# A helical minibinder against a methyltransferase domain

## The starting design

The target is a methyltransferase small domain-containing protein from Candidatus Shapirobacteria. The binder is a 75-residue helical miniprotein, and in its starting form the modelling cannot place it on the target with any confidence. All structures and outcomes here come from structure prediction, and none has been tested in the laboratory.

Target sequence: MSEGESIYDDRTNISERAQDAKFGLEQLVFGKRGVLKEGLQGKKRVLDLGCGKGAVGVALKQLSPEIEEIVGVDIKRYSSEALQLYSEVHITEAADFLRKAAQQGRKFDLIMAWGLPPESVMQVVEEIGKDPKSLLSSGGMAALVCEPIFRESEEEAISNFGFSVKEASTGTHAIVFLKNE

Starting binder sequence: SEEEEEEVEKLAERIKRAFEEVGLEFPEEFFDDPRGRAKSLYREVMRIAARELSYDQRRLLRAAFDRLLAFLDRN

Each variant carries one edit to the binder and is compared with the template, meaning the leading design at that point. The starting design is the first template.

## The arginines of helix 4

The first edit, p.Arg74Asn, puts a short, neutral amide near the binder's C-terminus, at the end of helix 4. Arg74 has no contacts that can be assigned while the binder's placement is unresolved. Predicted affinity stays about level, and the template is unchanged. The variant is no easier to place, so there is no structural account of what the edit does.

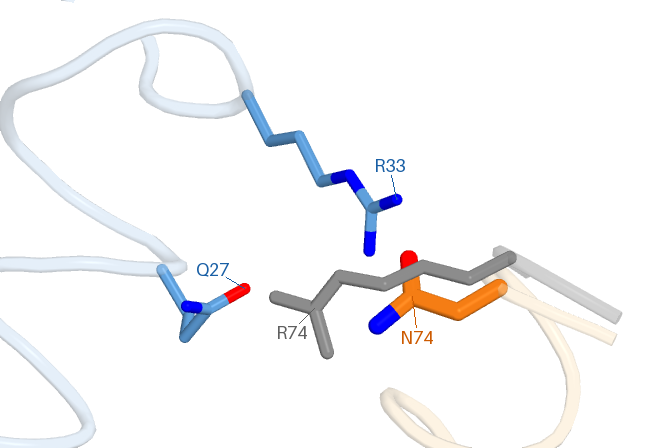
Close-up of p.Arg74Asn, with the old side chain in gray, the new one in orange and the target's Gln27 and Arg33 in blue. The close-ups each come from a single predicted structure, whose polar contacts are dashed; the discussion ignores those that don't recur across predictions.

About two turns earlier in the same helix, p.Arg67Lys keeps the positive charge but exchanges a guanidinium group for an amine. Arg67 likewise has no known partner on the target. The variant is predicted to bind more weakly and is set aside. Its position on the target remains uncertain, which leaves the loss unexplained.

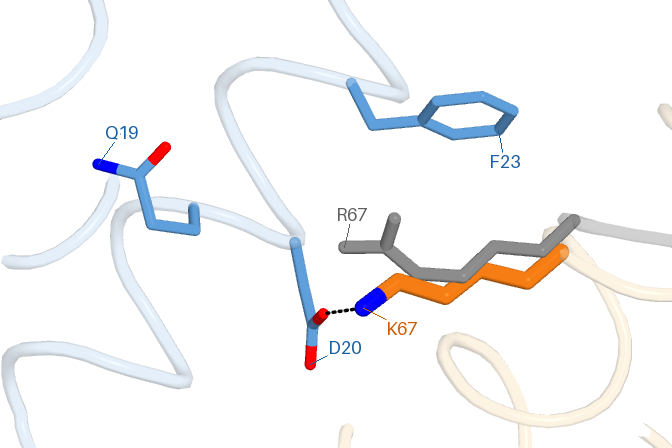
The edit p.Arg67Lys, shown with target residues Gln19, Asp20 and Phe23.

The edit p.Arg58Asn removes a charge from the early part of helix 4, where the arginine cannot be tied to any target residue. The prediction is essentially unchanged, and Arg58 stays. With neither design reliably docked, this says little about what the position could offer in a settled complex.

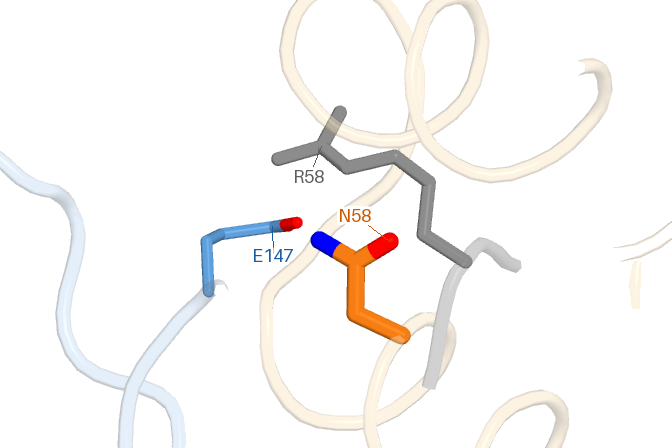
The edit p.Arg58Asn beside the target's Glu147.

At position 67 again, p.Arg67His replaces the unplaced arginine with a shorter, largely neutral ring. Predicted binding is much the same, so the template stands. The model does give this variant definite contacts: His67 hydrogen-bonds to the target's Asp20 and rests against its Phe23. An imidazole suits such a mix of acidic and aromatic neighbours, although here that brings no computed advantage.

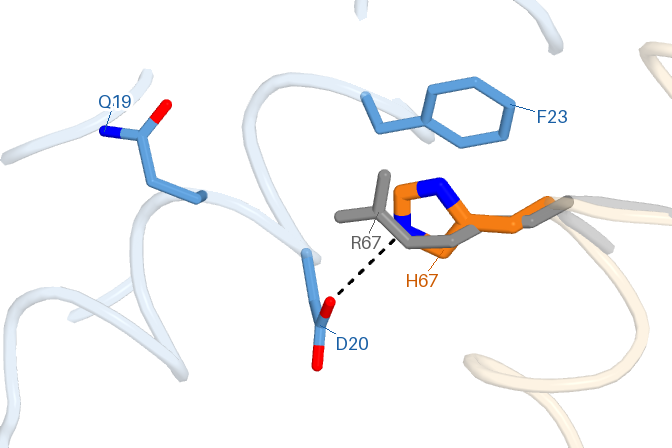
The edit p.Arg67His with Gln19, Asp20 and Phe23 of the target.

## Side chains of helices 3 and 4

In p.Phe65Met, a rigid aromatic residue in the middle of helix 4 gives way to a flexible hydrophobic one. No target contact is established for Phe65. Predicted affinity falls, and the edit is dropped. The variant has no dependable docking either. Phenylalanine may help hold the binder's own helices together, but that is conjecture.

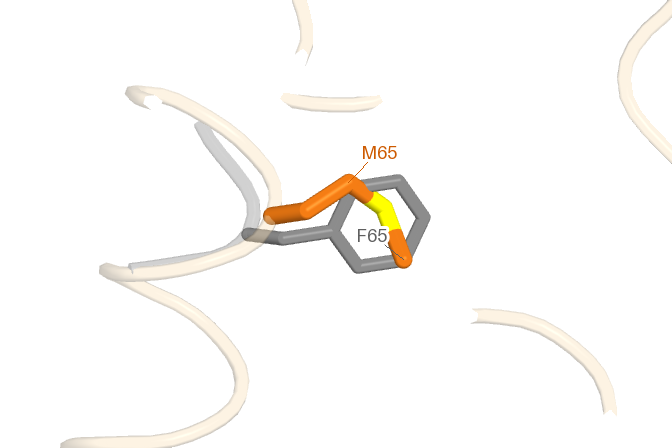
The edit p.Phe65Met, with the old binder laid onto the new pose and no target residue near enough to draw.

On helix 3, p.Tyr42Asp swaps a large aromatic side chain, so far without an identifiable partner, for a small acid. The result is a predicted loss, and Tyr42 remains. The complex is still unresolved and offers no explanation, though aspartate generally provides less packing surface than tyrosine and is less comfortable within a helix.

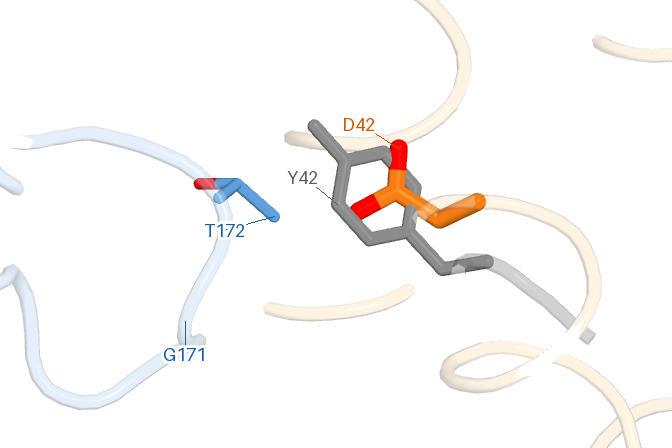
The edit p.Tyr42Asp near the target's Gly171 and Thr172.

The edit p.Arg74Lys conserves the charge at the end of helix 4, where the arginine's contacts are unknown. This variant is expected to bind more weakly and is not kept. It too lacks a trustworthy placement. Since neutral asparagine is tolerated here and lysine is not, charge alone cannot account for the results.

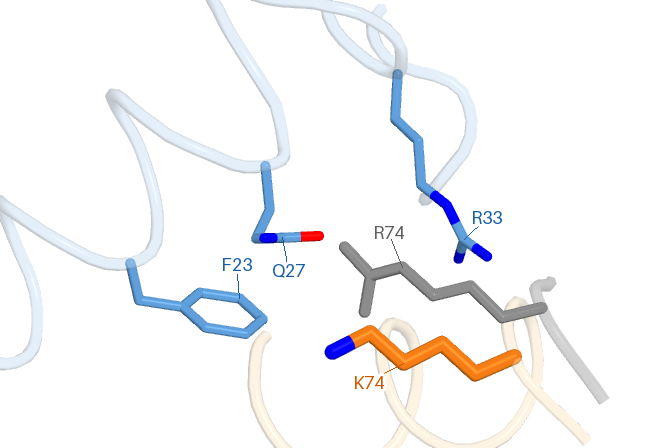
The edit p.Arg74Lys, drawn with target residues Phe23, Gln27 and Arg33.

With p.Arg67Ser, the binder's Arg67, still without assigned contacts, is cut back to a small hydroxyl side chain. Predicted affinity drops, and the arginine is retained. No reliable interface emerges to show why. Arginine and histidine both end in flat groups that lysine and serine lack, which might matter beside the target's Phe23, but the evidence is thin.

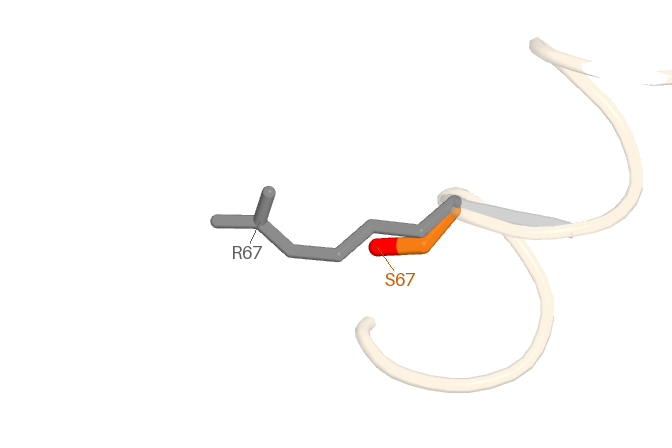
The edit p.Arg67Ser, with the old binder superposed on the new pose and no target residue within drawing range.

The edit p.Arg62Lys exchanges one base for another in the middle of helix 4, at an arginine with no defined contacts. It brings a large predicted gain, and the variant becomes the template. The binder now has a defined position on the target. Lys62 forms a salt bridge with the target's Glu147, hydrogen-bonds to the backbone of Thr172, and lies against Thr172 and His173. Both side chains are positive, so shape is the likely difference: a slim chain with a compact amine may fit between the acid and the loop where a broad guanidinium does not.

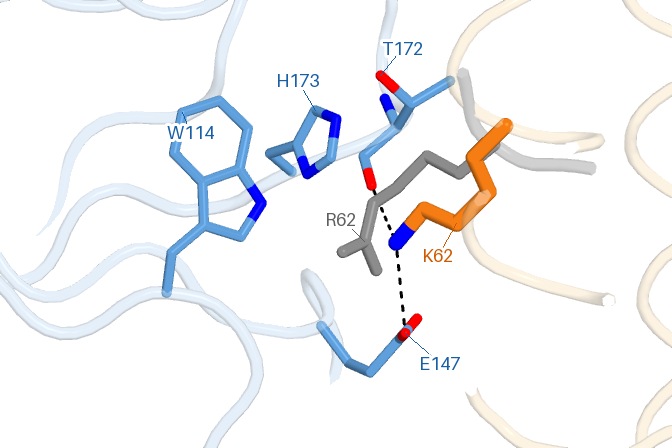
The edit p.Arg62Lys among the target's Trp114, Glu147, Thr172 and His173.

## Helix 4 between the target's Arg33 and Trp114

The edit p.Arg74Glu reverses the charge near the binder's C-terminus. In the current template, Arg74 hydrogen-bonds to the target's Gln27 and to the backbone at Gln27 and Arg33, and it leans on Arg33 despite their shared positive charge. The variant is predicted to bind more weakly, so Arg74 stays. Glu74 keeps contact with Arg33 and forms a salt bridge with it, but the hydrogen bonds are gone. In this pose they may be worth more than an ion pair at the edge of the interface, and a carboxylate cannot replace arginine as a donor.

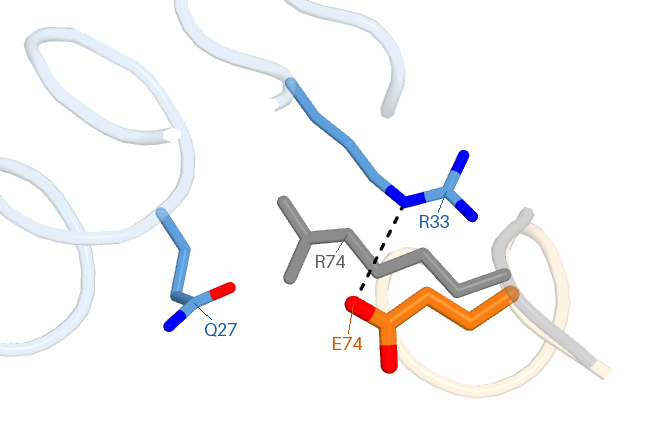
The edit p.Arg74Glu facing Gln27 and Arg33 of the target.

In p.Asp66Met, a short acid in helix 4 becomes a longer, nonpolar residue. The binder's Asp66 touches the target's Leu28 and hydrogen-bonds to its Thr172 and His173. Predicted affinity falls sharply, and the edit is discarded. Met66 settles against the target's Phe23, Gly24 and Leu28, and the whole binder shifts. Lys62 loses its bond to the Thr172 backbone, and the binder's Arg59 comes close to the like-charged Arg17 of the target. The binder's Asp73 gains a salt bridge to the target's Arg33, and Arg74 no longer crowds that residue, but this is not enough. Extra hydrophobic contact appears to be a poor substitute for a short polar link to the loop.

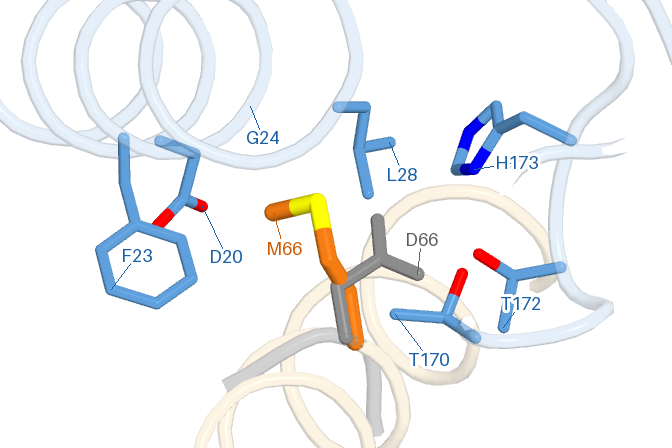
The edit p.Asp66Met with the target's Asp20, Phe23, Gly24, Leu28, Thr170, Thr172 and His173.

The edit p.Arg59Glu reverses a charge early in helix 4, where the arginine only grazes the target's Val56 and Trp114. The variant is predicted to bind far more tightly and takes over as the template, carrying Lys62 with it. Glu59 hydrogen-bonds to the target's Trp114 and His173 and nestles against His173, although it also lies near the negative Glu147. Tryptophan and histidine rings offer NH donors, for which a carboxylate is a natural acceptor.

Nearby contacts adjust too. The binder's Arg58 gains a salt bridge with Glu147, while Asp66 gives up its hydrogen bond to His173, forms one to Thr170 and presses against Thr172. The gain probably reflects this wider rearrangement as well as the glutamate's own bonds.

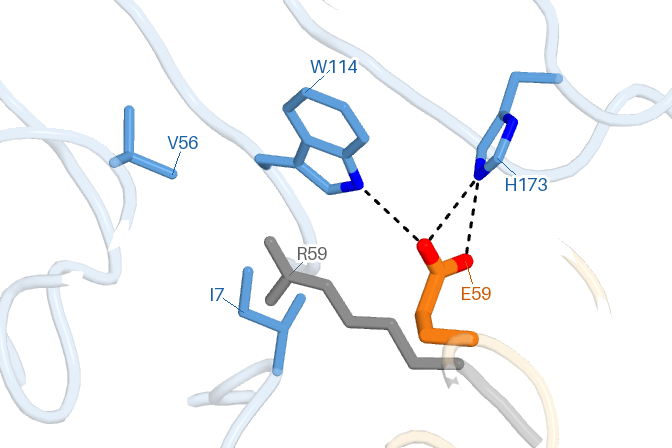
The edit p.Arg59Glu with target residues Ile7, Val56, Trp114 and His173.

## The face along the target's Thr170–His173 loop

Later in helix 4, p.Leu69Gln introduces a polar amide in place of a leucine that lies against the target's Thr170. The outcome is a large predicted loss, and Leu69 is kept. Gln69 still reaches Thr170, so the main contact changes are elsewhere. The binder's Tyr55 loses its hydrogen bond to the target's Gly115 backbone, Glu59 no longer rests on His173, and Lys62 loses the Thr172 backbone bond while moving against Glu147. Leucine's nonpolar bulk may set the angle at which the whole helix meets the target.

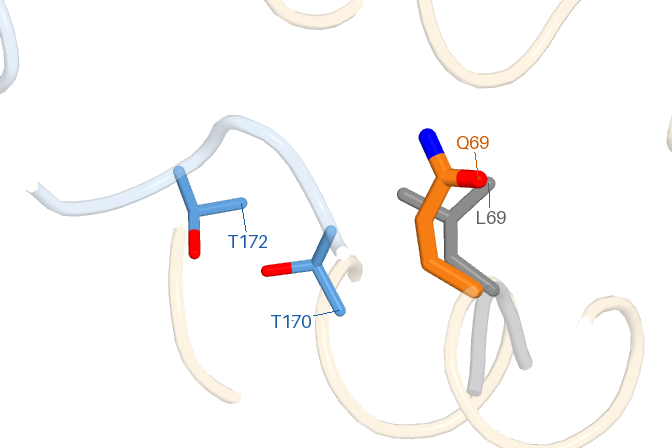
The edit p.Leu69Gln next to the target's Thr170 and Thr172.

The edit p.Glu59His puts an imidazole in place of the carboxylate that bonds to the target's Trp114 and His173. Predicted affinity falls steeply, and the template keeps Glu59. His59 touches Trp114 but makes neither hydrogen bond. The binder's Arg58 loses its salt bridge to Glu147, and Asp66 returns to His173 at the expense of its Thr170 bond and its packing with Thr172. A new bond from the binder's Asp73 to the target's Ser169 does not compensate. Much of the arrangement that arrives with Glu59 is undone, which suggests that it depends on the carboxylate.

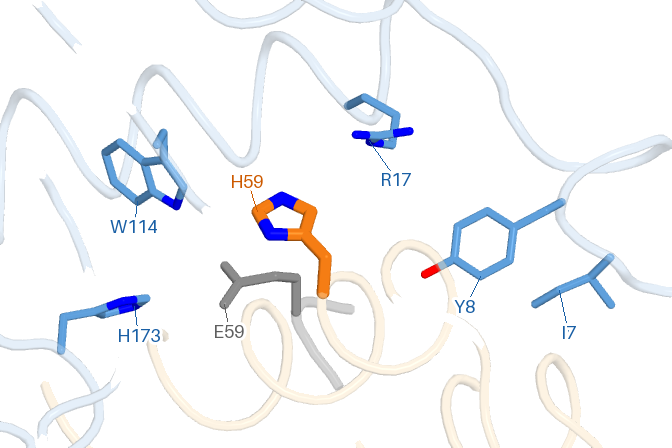
The edit p.Glu59His amid the target's Ile7, Tyr8, Arg17, Trp114 and His173.

A smaller residue takes the same position in p.Glu59Ser, replacing the glutamate that links Trp114 and His173 while sitting near Glu147. This variant is predicted to bind much more weakly and is not carried forward. Ser59 makes no lasting contact with the target, and Lys62 loses both its backbone bond and its packing at Thr172, although the binder's Asp56 gains a salt bridge to the target's Arg17. Serine is presumably too short to reach the rings. Taken with arginine and histidine, it points to a need for both reach and a strong acceptor, even at the cost of a nearby like charge.

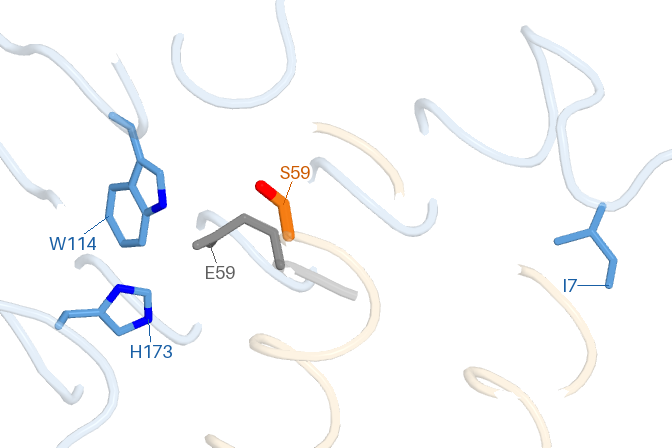
The edit p.Glu59Ser, shown with Ile7, Trp114 and His173 of the target.

In p.Leu69Val, the leucine against the target's Thr170 is shortened but stays hydrophobic. There is a large drop in predicted affinity, and the template is unchanged. Val69 maintains the Thr170 contact and the binder's Tyr55 picks up contact with Glu147, but Lys62 again loses its bond to the Thr172 backbone. Both substitutions at position 69 break that bond, so leucine's size and shape seem to matter along with its hydrophobicity. Valine's lower helix propensity may also contribute.

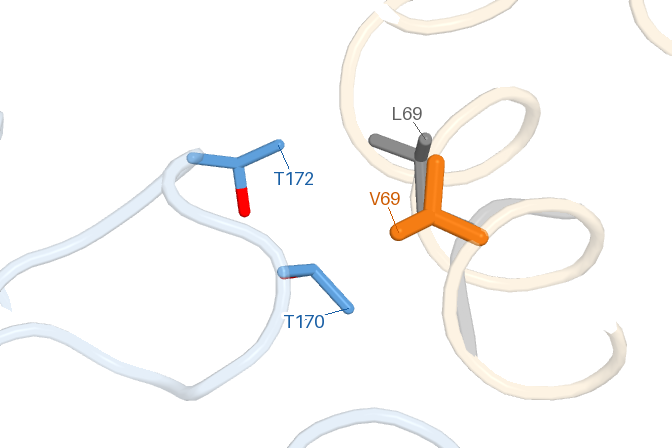
The edit p.Leu69Val beside target residues Thr170 and Thr172.

Back on helix 3, p.Tyr42Glu places an acid where the template's tyrosine rests on the target's Thr172. Predicted binding weakens, and the edit is left out. Glu42 still touches Thr172, and Asp66 adds contact with Thr170, so the contacts do not explain the loss. Both acids fare worse than tyrosine here, perhaps because a broad, uncharged ring covers the loop better or supports the binder's fold.

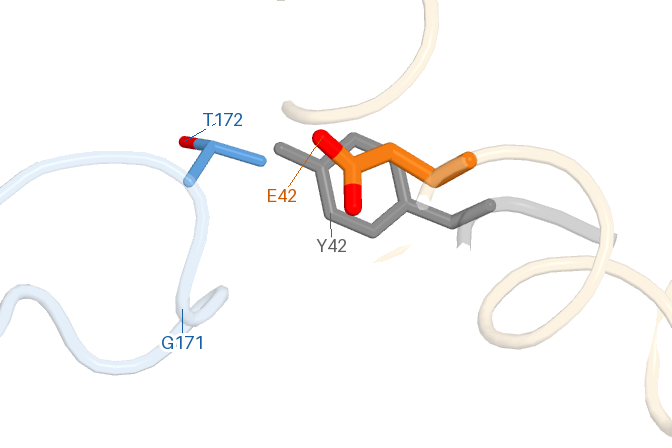
The edit p.Tyr42Glu with the target's Gly171 and Thr172.

The edit p.Asp66Glu adds one methylene to the acid that now hydrogen-bonds to the target's Thr170 and Thr172 and touches Leu28 and Thr172. The predicted loss is large, so Asp66 remains. Glu66 keeps both threonine bonds and lies against Phe23, Thr170 and Thr172, but the binder moves to accommodate it. Tyr55 loses its bond to the Gly115 backbone, and Glu59 loses its bond and packing with His173. Methionine also displaces the binder, so this spot probably has room only for a short side chain, whatever its charge.

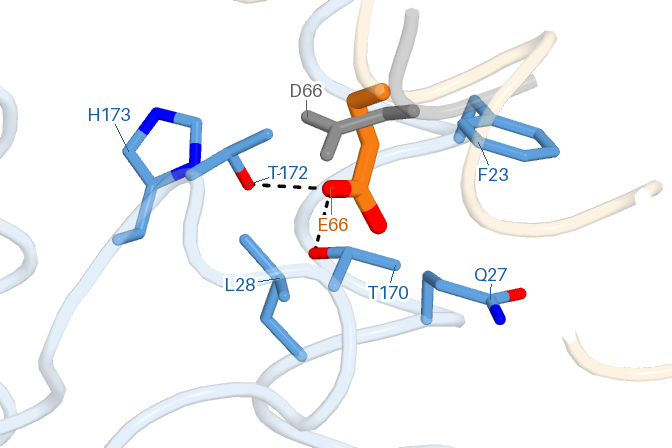
The edit p.Asp66Glu surrounded by the target's Phe23, Gln27, Leu28, Thr170, Thr172 and His173.

## The assembled complex

The best design overall carries p.Arg62Lys and p.Arg59Glu. It is predicted to bind far more tightly than the starting design, and its interface is modelled with confidence.

Final binder sequence: SEEEEEEVEKLAERIKRAFEEVGLEFPEEFFDDPRGRAKSLYREVMRIAARELSYDQRELLKAAFDRLLAFLDRN

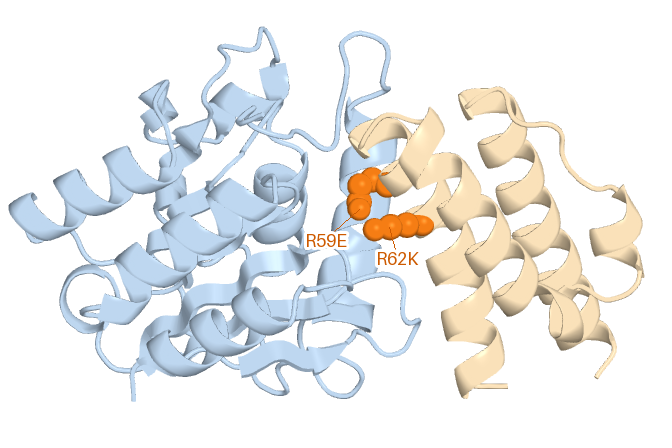
The whole final complex, with the target in pale blue, the binder in pale orange and the side chains that differ from the start as orange spheres.

## What this target wants

The predictions favor a binder that lays one helix across the target from Trp114 and Gly115 to Arg33, running alongside the Thr170–His173 loop. At its centre they favor glutamate at binder position 59 to accept hydrogen bonds from Trp114 and His173, and lysine at 62 to join Glu147 to the Thr172 backbone. They also favor a short acid at 66 for the two threonines, leucine at 69 against Thr170, and tyrosine at 42 over Thr172.

Other modelled contacts complete the interface. The binder's Arg58 pairs with the target's Glu147, Arg67 pairs with Asp20 and lies on Phe23, and Arg74 bonds to Gln27. Substitutions at 58 and 67 are examined only before the pose settles, so their requirements are less certain. Several contacting residues are never varied: the binder's Tyr55 at the target's Gly115, Asp56 at Tyr8, Ala63 at Asp20, Ala70 at Phe23 and Asp73 at Arg33.

The predictions argue against longer side chains at 66, valine or glutamine at 69, acids at 42, arginine at 62, and arginine, histidine or serine at 59. They also discourage giving up hydrogen bonds merely to relieve a like-charge contact, as at 59 and 74. Above all, they favor preserving the alignment of the whole helix, because an edit can keep its own contacts and still disrupt others several turns away.